# Designing a helical minibinder for a Rieske domain-containing protein

A surface that mixes acidic and greasy side chains poses a chemical problem: a binder must cover the nonpolar groups without leaving carboxylates stripped of both water and partners. Our target, a Rieske domain-containing protein from Bacteroidota, offered such a surface, built largely of loops and short strands. All structures and binding outcomes here were computed predictions, and none was measured in an assay.

Target sequence: MNKIVLILSLVAFLFNAGCKPDDIFTGDCFVPERNVNYTINMDLPEYFNLRNLGEYLELAGGNRGVYVIHDFDDNYVAIERTCTYRSDDSCAQVVLDPESLQLRCGSFDSKDDFVPCCGSAYSFNGSLLGGPSRCRLKTYRLSRQGNTLYIAN

Starting binder, 84 residues: DDDSRRLRRRARRLLAYLRQLQRAYGVDDEEVRREFDEIQDQLIDLLDEMDRDDDPARRYAEYQRRYEEALEANRNLRELIRAA

The two are predicted to dock like this:
């Protein structure tokens, strides 16, 4: 086998496998846009607990799920669960740690031990606390009318 | 006792929230720091007393009142931070 042909084939393979000109996450903190449209009537039994300070719920949808949080400042916030560091990684999802009220990039295993993805940590309102991420978590627009929350982008 | 468990969870979450808020505040104002420490101490004492209580339901109204006082102190602390 000709060594020059083998070397050229290997180089061509590396070019095809490794180059993505648009794969830049530093400074941009990209999270895929998804449409959301939730109506949460907190007078209904399934949502009644969200009226209490420090409570939260999890919704399907968005890119990788949505937390709706009633914080201790009496604000409601809708937070995209996609971590803002390498958001295309399959594990890039935040989970709320009920002991610390942090959102942490990773998951809890069957023994309730935290298994980090990137390990970024975010406050209860989604502000960056630490880790490799440089950006806060994405939020969705939320408005409140009486005991009903409307969440849309 | 579901009510006592829920109250304990709320107190623990308020304590965790205050620790996050203090970490994020960034400016070491002595009055603000003292208020953070005082509220956290109230919640730690409350949680410790609830943990040692063989029958927390008998003292639920007292524990609830102490939690409500910590919530009010937290509101006042947020106003203090905004003024600073």
């Amino acid at each position: 086998m000709n060594k020059i042909v083998l070397i050229l084939s290997l180089v061509a393979f590396l070019f095809n496998a490794g180059c993505k000109p648009d794969d830049i996450f530093t400074g941009d903190c990209f999270v895929p846009e998804r449409n959301v449209n939730y109506t949460i009537n907190m007078d209904l039994p399934e949502y009644f607990n969200l009226r209490n300070l420090g409570e939260y719920l999890e919704l399907a949808g968005g890119n990788r799920g949505v937390y709706v949080i009633h914080d201790f400042d009496d604000n409601y916030v809708a937070i995209e669960r996609t971590c803002t560091y390498r958001s295309d990684d399959s594990c890039a999802q935040v989970v709320l740690d009920p002991e610390s009220l942090q959102l942490r990039c990773g998951s809890f295993d069957s023994k309730d031990d935290f298994v980090p993805c990137c390990g970024s940590a975010y406050s209860f309102n989604g502000s960056l606390l630490g880790g490799p991420s440089r950006c806060r978590l994405k939020t969705y627009r939320l408005s409140r009318q009486g005991n009903t929350l409307y969440i849309a982008n | 006792d579901d009510d006592s468990r829920r109250l304990r969870r709320r107190a623990r979450r308020l304590l965790a929230y205050l620790r996050q808020l203090q970490r994020a505040y960034g400016v070491d104002d002595e009055e603000v720091r003292r208020e953070f420490d005082e509220i956290q101490d109230q919640l730690i004492d409350l949680l410790d007393e609830m943990d040692r209580d063989d029958d927390p339901a008998r003292r639920y109204a007292e524990y609830q009142r102490r939690y409500e006082e910590a919530l009010e102190a937290n509101r006042n602390l947020r106003e203090l931070i905004r003024a600073a």

The binder's first and third helices faced the target. On helix 1, R9 and R13 paired with target E55, L14 and Y17 lay against target F72, and Q20 hydrogen-bonded to the target backbone. On helix 3, L71 covered target L53 and F72, while R78 paired with target D73. Each variant was built from the current lead, initially this design, and compared with it. All replacements were in the binder.

## 1. R75→F

Let's begin with R75→F, which replaced a helix 3 arginine that had no lasting target contact. Predicted binding was essentially unchanged. The new ring reached target L53, apparently for little net benefit, and the starting design remained the current lead.

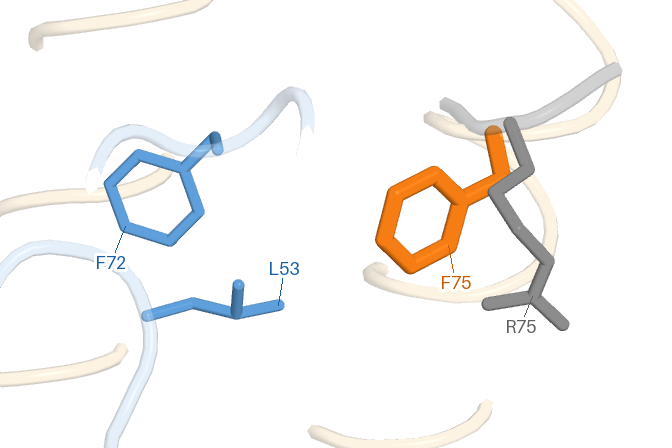
R75→F beside target L53 and F72, with the old side chain gray, the new one orange and target residues blue. Only one of the repeated predictions is pictured each time, with dashes for its possible hydrogen bonds; the text goes by what most predictions agree on, which may be fewer bonds.

## 2. I44→T, L71→V and R75→F

L71 had covered target L53 and F72, whereas R75 and helix 2's I44 had no steady partners. With these replacements, the modelled binder appeared to bind more tightly, and all three were carried forward.

V71 kept only the L53 contact, F75 lay against target D73 and D74, and T44 made no steady contact. The smaller valine may have let the ring settle differently, though the gain could not be assigned to one replacement.

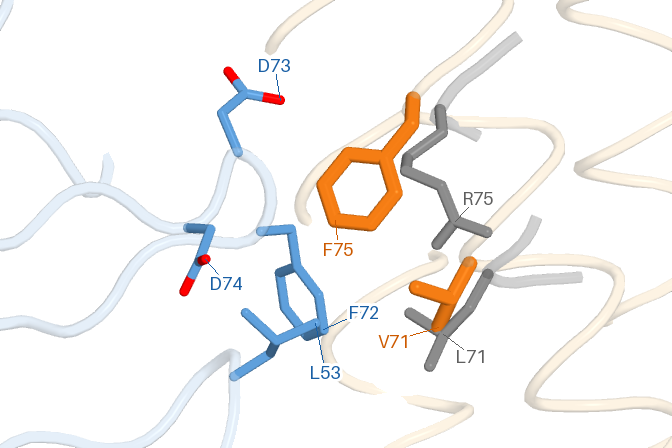
R75→F and L71→V near target L53, F72, D73 and D74.

## 3. N76→E

N76, on helix 3, had no regular contact with the target. For N76→E, binding was expected to hold. The glutamate found no partner either, so its charge probably stayed in water. It was not retained.

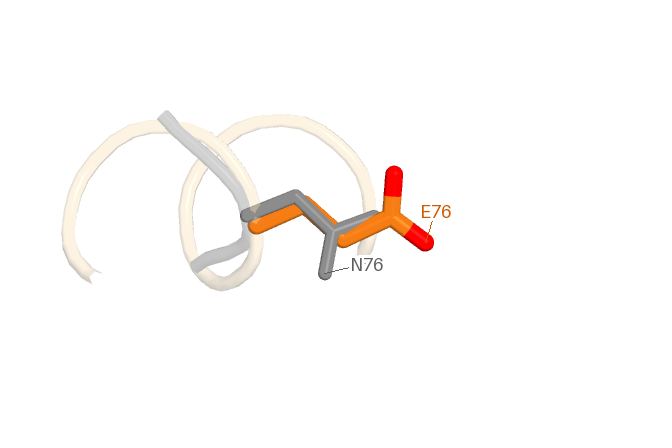
N76→E, with no target residue close enough to draw.

## 4. Y67→F and R78→N

On helix 3, Y67 had grazed target F72, and R78 had formed a salt bridge with target D73. Carrying both replacements, the binder was predicted to attach far less firmly.

F67 rested against F72, but N78 lost touch with the target. Helix 1 gained contacts through R6 and R10, while losing R13's bridge to target E55, A16's contact with target S100 and Y17's hydrogen bond to D73. Depriving D73 of its partners was a plausible cause.

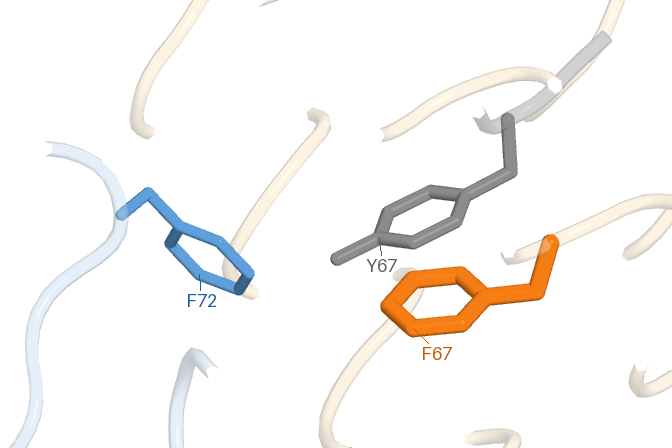
Y67→F beside target F72.

## 5. A16→I

Consider A16→I, where a helix 1 alanine had sat against target S100. It weakened predicted binding.

Isoleucine touched target S100 and L101, but Y17 lost its hydrogen bond to target D73, and Q20 lost its hold on target L101 and S123. Branching so close to the backbone may have nudged the helix out of place.

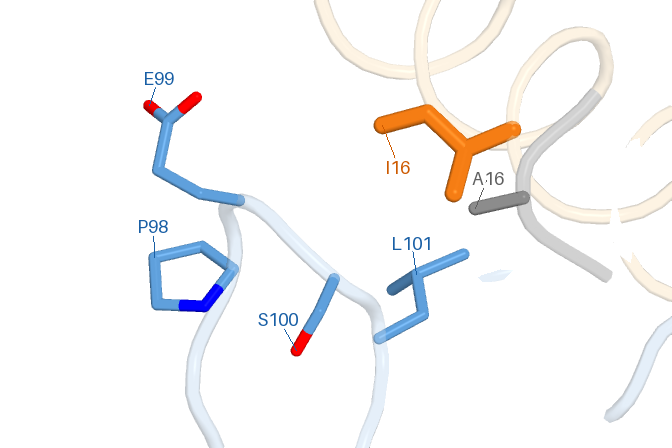
A16→I near target P98, E99, S100 and L101.

## 6. R12→A and F75→Q

In the current lead, helix 1's R12 formed a salt bridge with target E99, and F75 lay against target D73 and D74. With R12→A and F75→Q, the computed binding appeared looser.

Neither new side chain held a target contact, and binder N74 lost its hydrogen bond to the backbone of target F72. Either the missing charge or the missing ring could have been responsible.

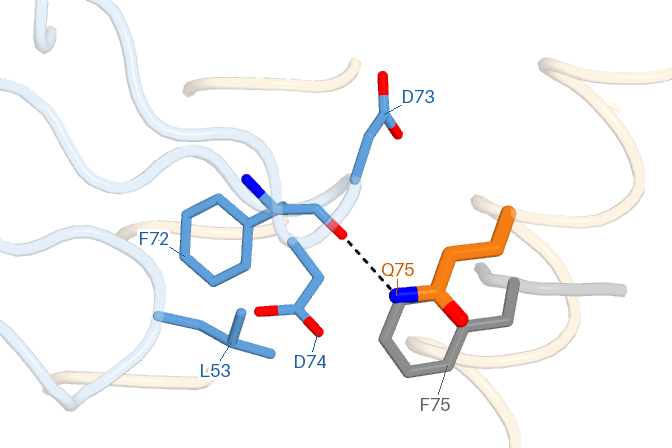
F75→Q near target L53, F72, D73 and D74.

## 7. Q40→I

Q40 sat on helix 2 without a steady target partner. For Q40→I, binding was expected to fall sharply. Isoleucine made no steady contact either, so the interface contacts did not explain the result.

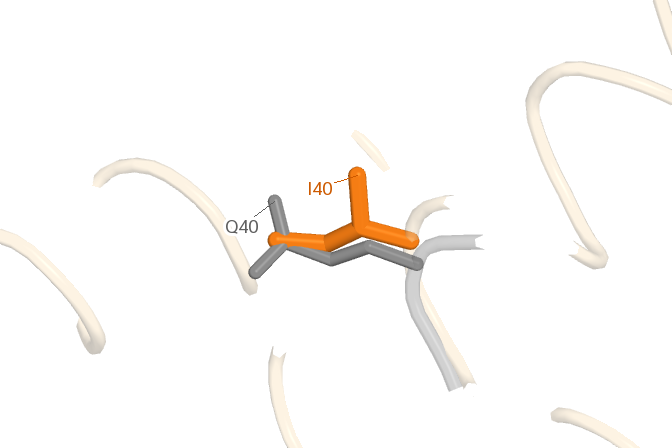
Q40→I, with no target residue within drawing range.

## 8. L14→I and Q20→N

L14 had rested against target F72. Q20 had touched target S123 and hydrogen-bonded to the backbone of target S100, L101 and F124. Carrying these replacements, the binder was predicted to attach much more weakly.

It could not be placed reliably, so no new contacts could be read. Isoleucine branches earlier than leucine and asparagine is shorter than glutamine, so either might have spoiled the fit.

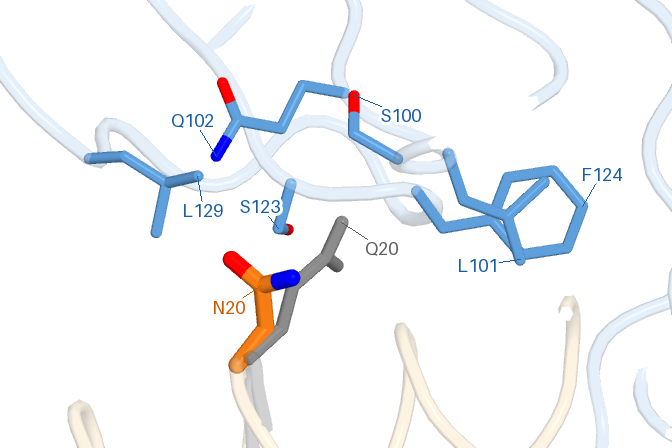
Q20→N, overlaid on the earlier pose, near target S100, L101, Q102 and F124.

## 9. Y17→R and Q20→N

Now take Y17→R with Q20→N. Y17 had leaned on target F72 and hydrogen-bonded to target D73, while Q20 had held the target backbone. The pair greatly hurt predicted binding, leaving the placement uncertain. Arginine can pair with aspartate, but may have substituted poorly for a ring beside F72, and the shorter amide could also have contributed.

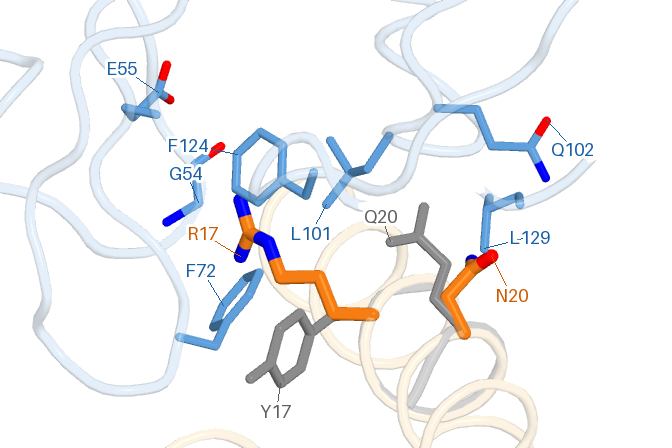
Y17→R and Q20→N, overlaid on the earlier pose, near target E55, F72, L101 and F124.

## 10. R9→Y, R10→Q and R12→N

On helix 1, R9 had paired with target E55 and R12 with target E99, while R10 had brushed target N52 and F72. With all three replaced, the modelled binder appeared to bind far less tightly. No dependable binding geometry emerged, probably because so much positive charge had been removed opposite an acidic surface.

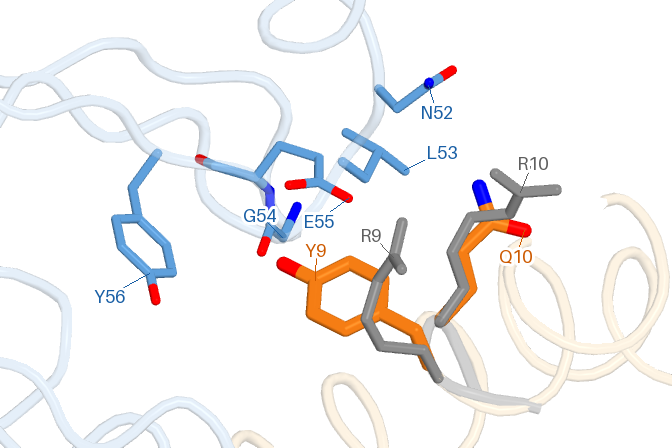
R9→Y and R10→Q, overlaid on the earlier pose, near target N52, L53, G54, E55 and Y56.

## 11. R10→K, L14→R and Q20→Y

R10 had skimmed target N52 and F72, L14 had covered F72, and Q20 had bonded to the target backbone. For this combination, binding was expected to drop steeply.

The binder's position was unresolved. Lysine preserved the charge at position 10, so likelier culprits were a new charge against F72 and a bulky ring in place of the amide.

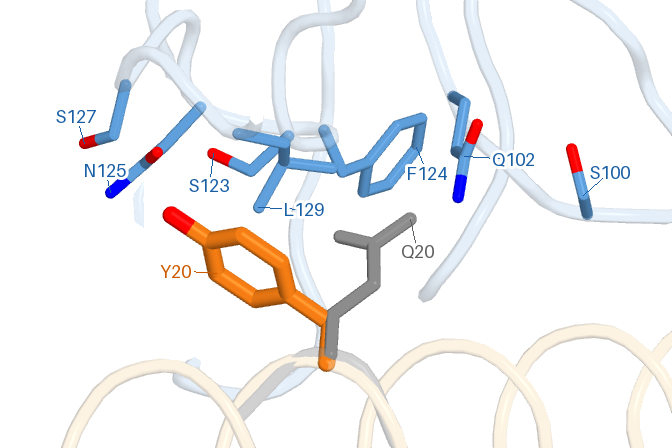
Q20→Y, overlaid on the earlier pose, near target S100, Q102, S123 and F124.

## 12. L14→K and Q20→M

This variant also altered L14, beside target F72, and the backbone-binding Q20. Carrying lysine and methionine there, the binder was predicted to hold far less firmly, with no trustworthy placement. Burying lysine's charge would be costly, and methionine could not reproduce the amide's hydrogen bonds. Either might have mattered.

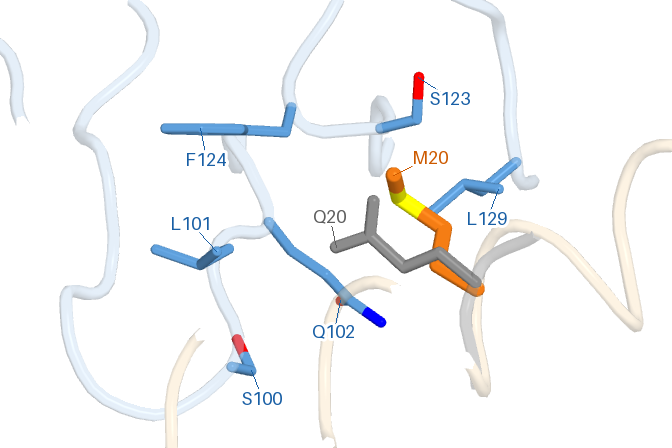
Q20→M, overlaid on the earlier pose, near target S100, L101, Q102 and F124.

## 13. R12→Y

Let's turn to R12→Y, which changed only the arginine paired with target E99. It hurt predicted binding. Tyrosine still lay against E99 but could not form a salt bridge, suggesting that this position needed positive charge as well as contact.

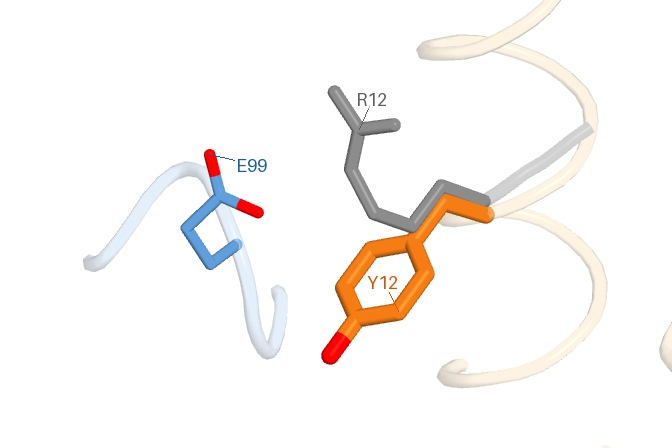
R12→Y beside target E99.

## 14. L14→F, Q20→N and R78→M

L14 had touched target F72, Q20 had bonded to the target backbone, and R78 had paired with target D73. With these replacements, binding appeared weaker in the prediction.

F14 stayed against F72, while N20 hydrogen-bonded to target Q102 and the S100 backbone and touched target L129. M78 made no steady contact, R13 left F72, and Y17 lost its bond to D73. As in variant 4, the loss may have come from leaving D73 unpartnered.

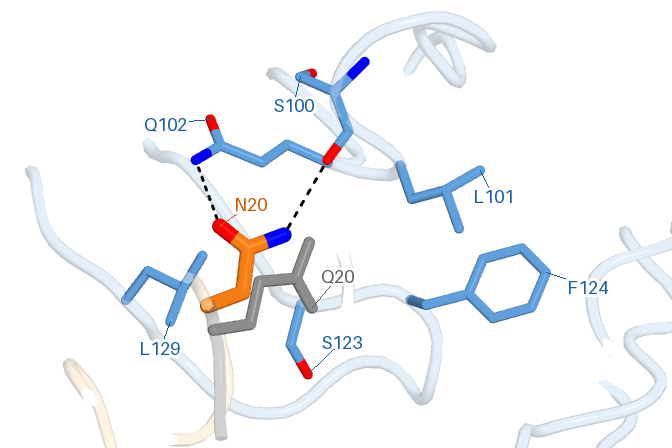
Q20→N near target S100, L101, Q102, F124 and L129.

## 15. Q20→E and F75→Y

Q20 had bonded to the target backbone, and F75 had lain against target D73 and D74. For Q20→E with F75→Y, binding was expected to fall a long way.

The predicted arrangement was unreliable. Glutamate lacks glutamine's hydrogen-bond donor and brings negative charge to an acidic site, a plausible penalty, although tyrosine's hydroxyl could not be ruled out.

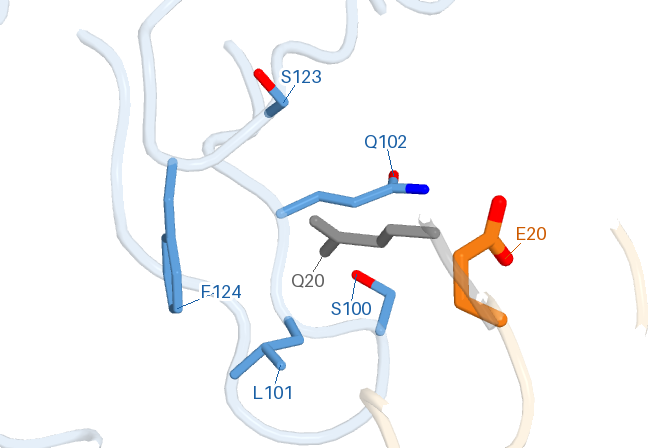
Q20→E near target S100, L101, Q102, S123 and F124.

## 16. L14→F and A16→F

L14 had rested against target F72, and A16 against target S100. Carrying phenylalanine at both positions, the binder was predicted to attach more firmly, and this variant became the current lead.

F14 kept the F72 contact, while F16 spanned target S100 and Q102. R6 reached target N49 and paired with target E55, and R10 met target G54. Q20 gave up its bonds to target S100 and L101 and its contact with target S123. Broader ring contacts may have outweighed those losses. Unlike isoleucine in variant 5, phenylalanine does not branch at its first side-chain carbon, which might have suited position 16.

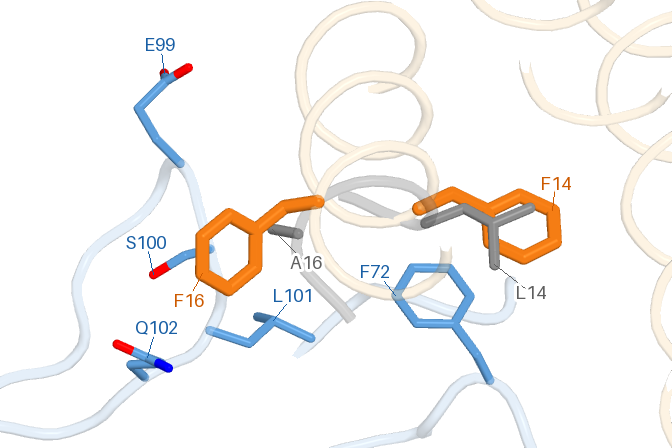
A16→F and L14→F near target F72, E99, S100, L101 and Q102.

## 17. N74→L

Consider N74→L, which replaced a helix 3 asparagine hydrogen-bonded to the backbone of target F72. It helped predicted binding and was carried forward.

Leucine nestled against F72. R12 added close contact with target E99, while R6 lost its bridge to target E55. Nonpolar cover for F72 was probably worth more than the hydrogen bond, and leucine also favors helices more than asparagine does.

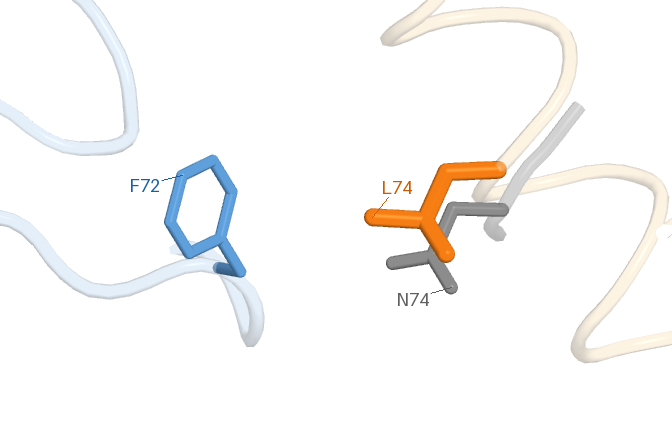
N74→L beside target F72.

## 18. R12→N, Y67→E and F75→W

R12 had paired with target E99, Y67 now hydrogen-bonded to the backbone of target L53, and F75 touched target L53 and D74. With these replacements, the modelled binder appeared to bind much less tightly.

It had no well-defined placement. Removing a positive charge and adding a negative one probably suited this acidic site poorly, and tryptophan may have been too large.

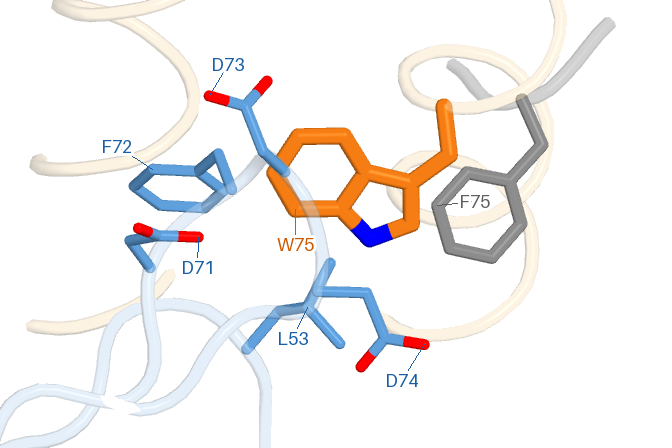
F75→W, overlaid on the earlier pose, near target L53, F72, D73 and D74.

## The final design

Variant 17 was the best overall, carrying L14→F, A16→F, I44→T, L71→V, N74→L and R75→F. Its predicted binding was far better than the start's, and its interface was modelled with confidence.

Final sequence: DDDSRRLRRRARRFLFYLRQLQRAYGVDDEEVRREFDEIQDQLTDLLDEMDRDDDPARRYAEYQRRYEEAVEALFNLRELIRAA

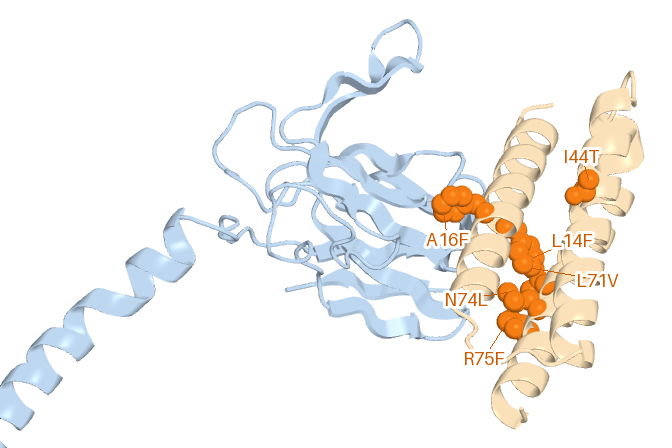
The final complex, with the target pale blue, the binder pale orange and side chains differing from the start as orange spheres.

## What this target wants from a binder

The predictions favored nonpolar cover for target F72, supplied by binder F14, Y17 and L74, and for target L53, supplied by V71 and F75. Binder F16 extended the interface over target S100 and Q102. Of these replacements, only N74→L showed a benefit on its own.

Around that center, the predictions favored arginines facing carboxylates: binder R10 and R13 at target E55, R12 at E99, and R78 at D73, which also accepted a hydrogen bond from Y17. R13 touched a broad stretch of the site but was never varied. On helix 3, Q64 and Y67 added hydrogen bonds to target N52 and the L53 backbone.

The predictions argued against removing R12 or R78, placing charge at position 14, or using isoleucine at 16 or 40, although the evidence for R78 and position 14 came only from combined replacements. Every variant replacing Q20 also fared worse, but always with other changes, and Q20 had no steady contact in the final design. Keeping it was therefore the cautious choice, with no proof that it was essential.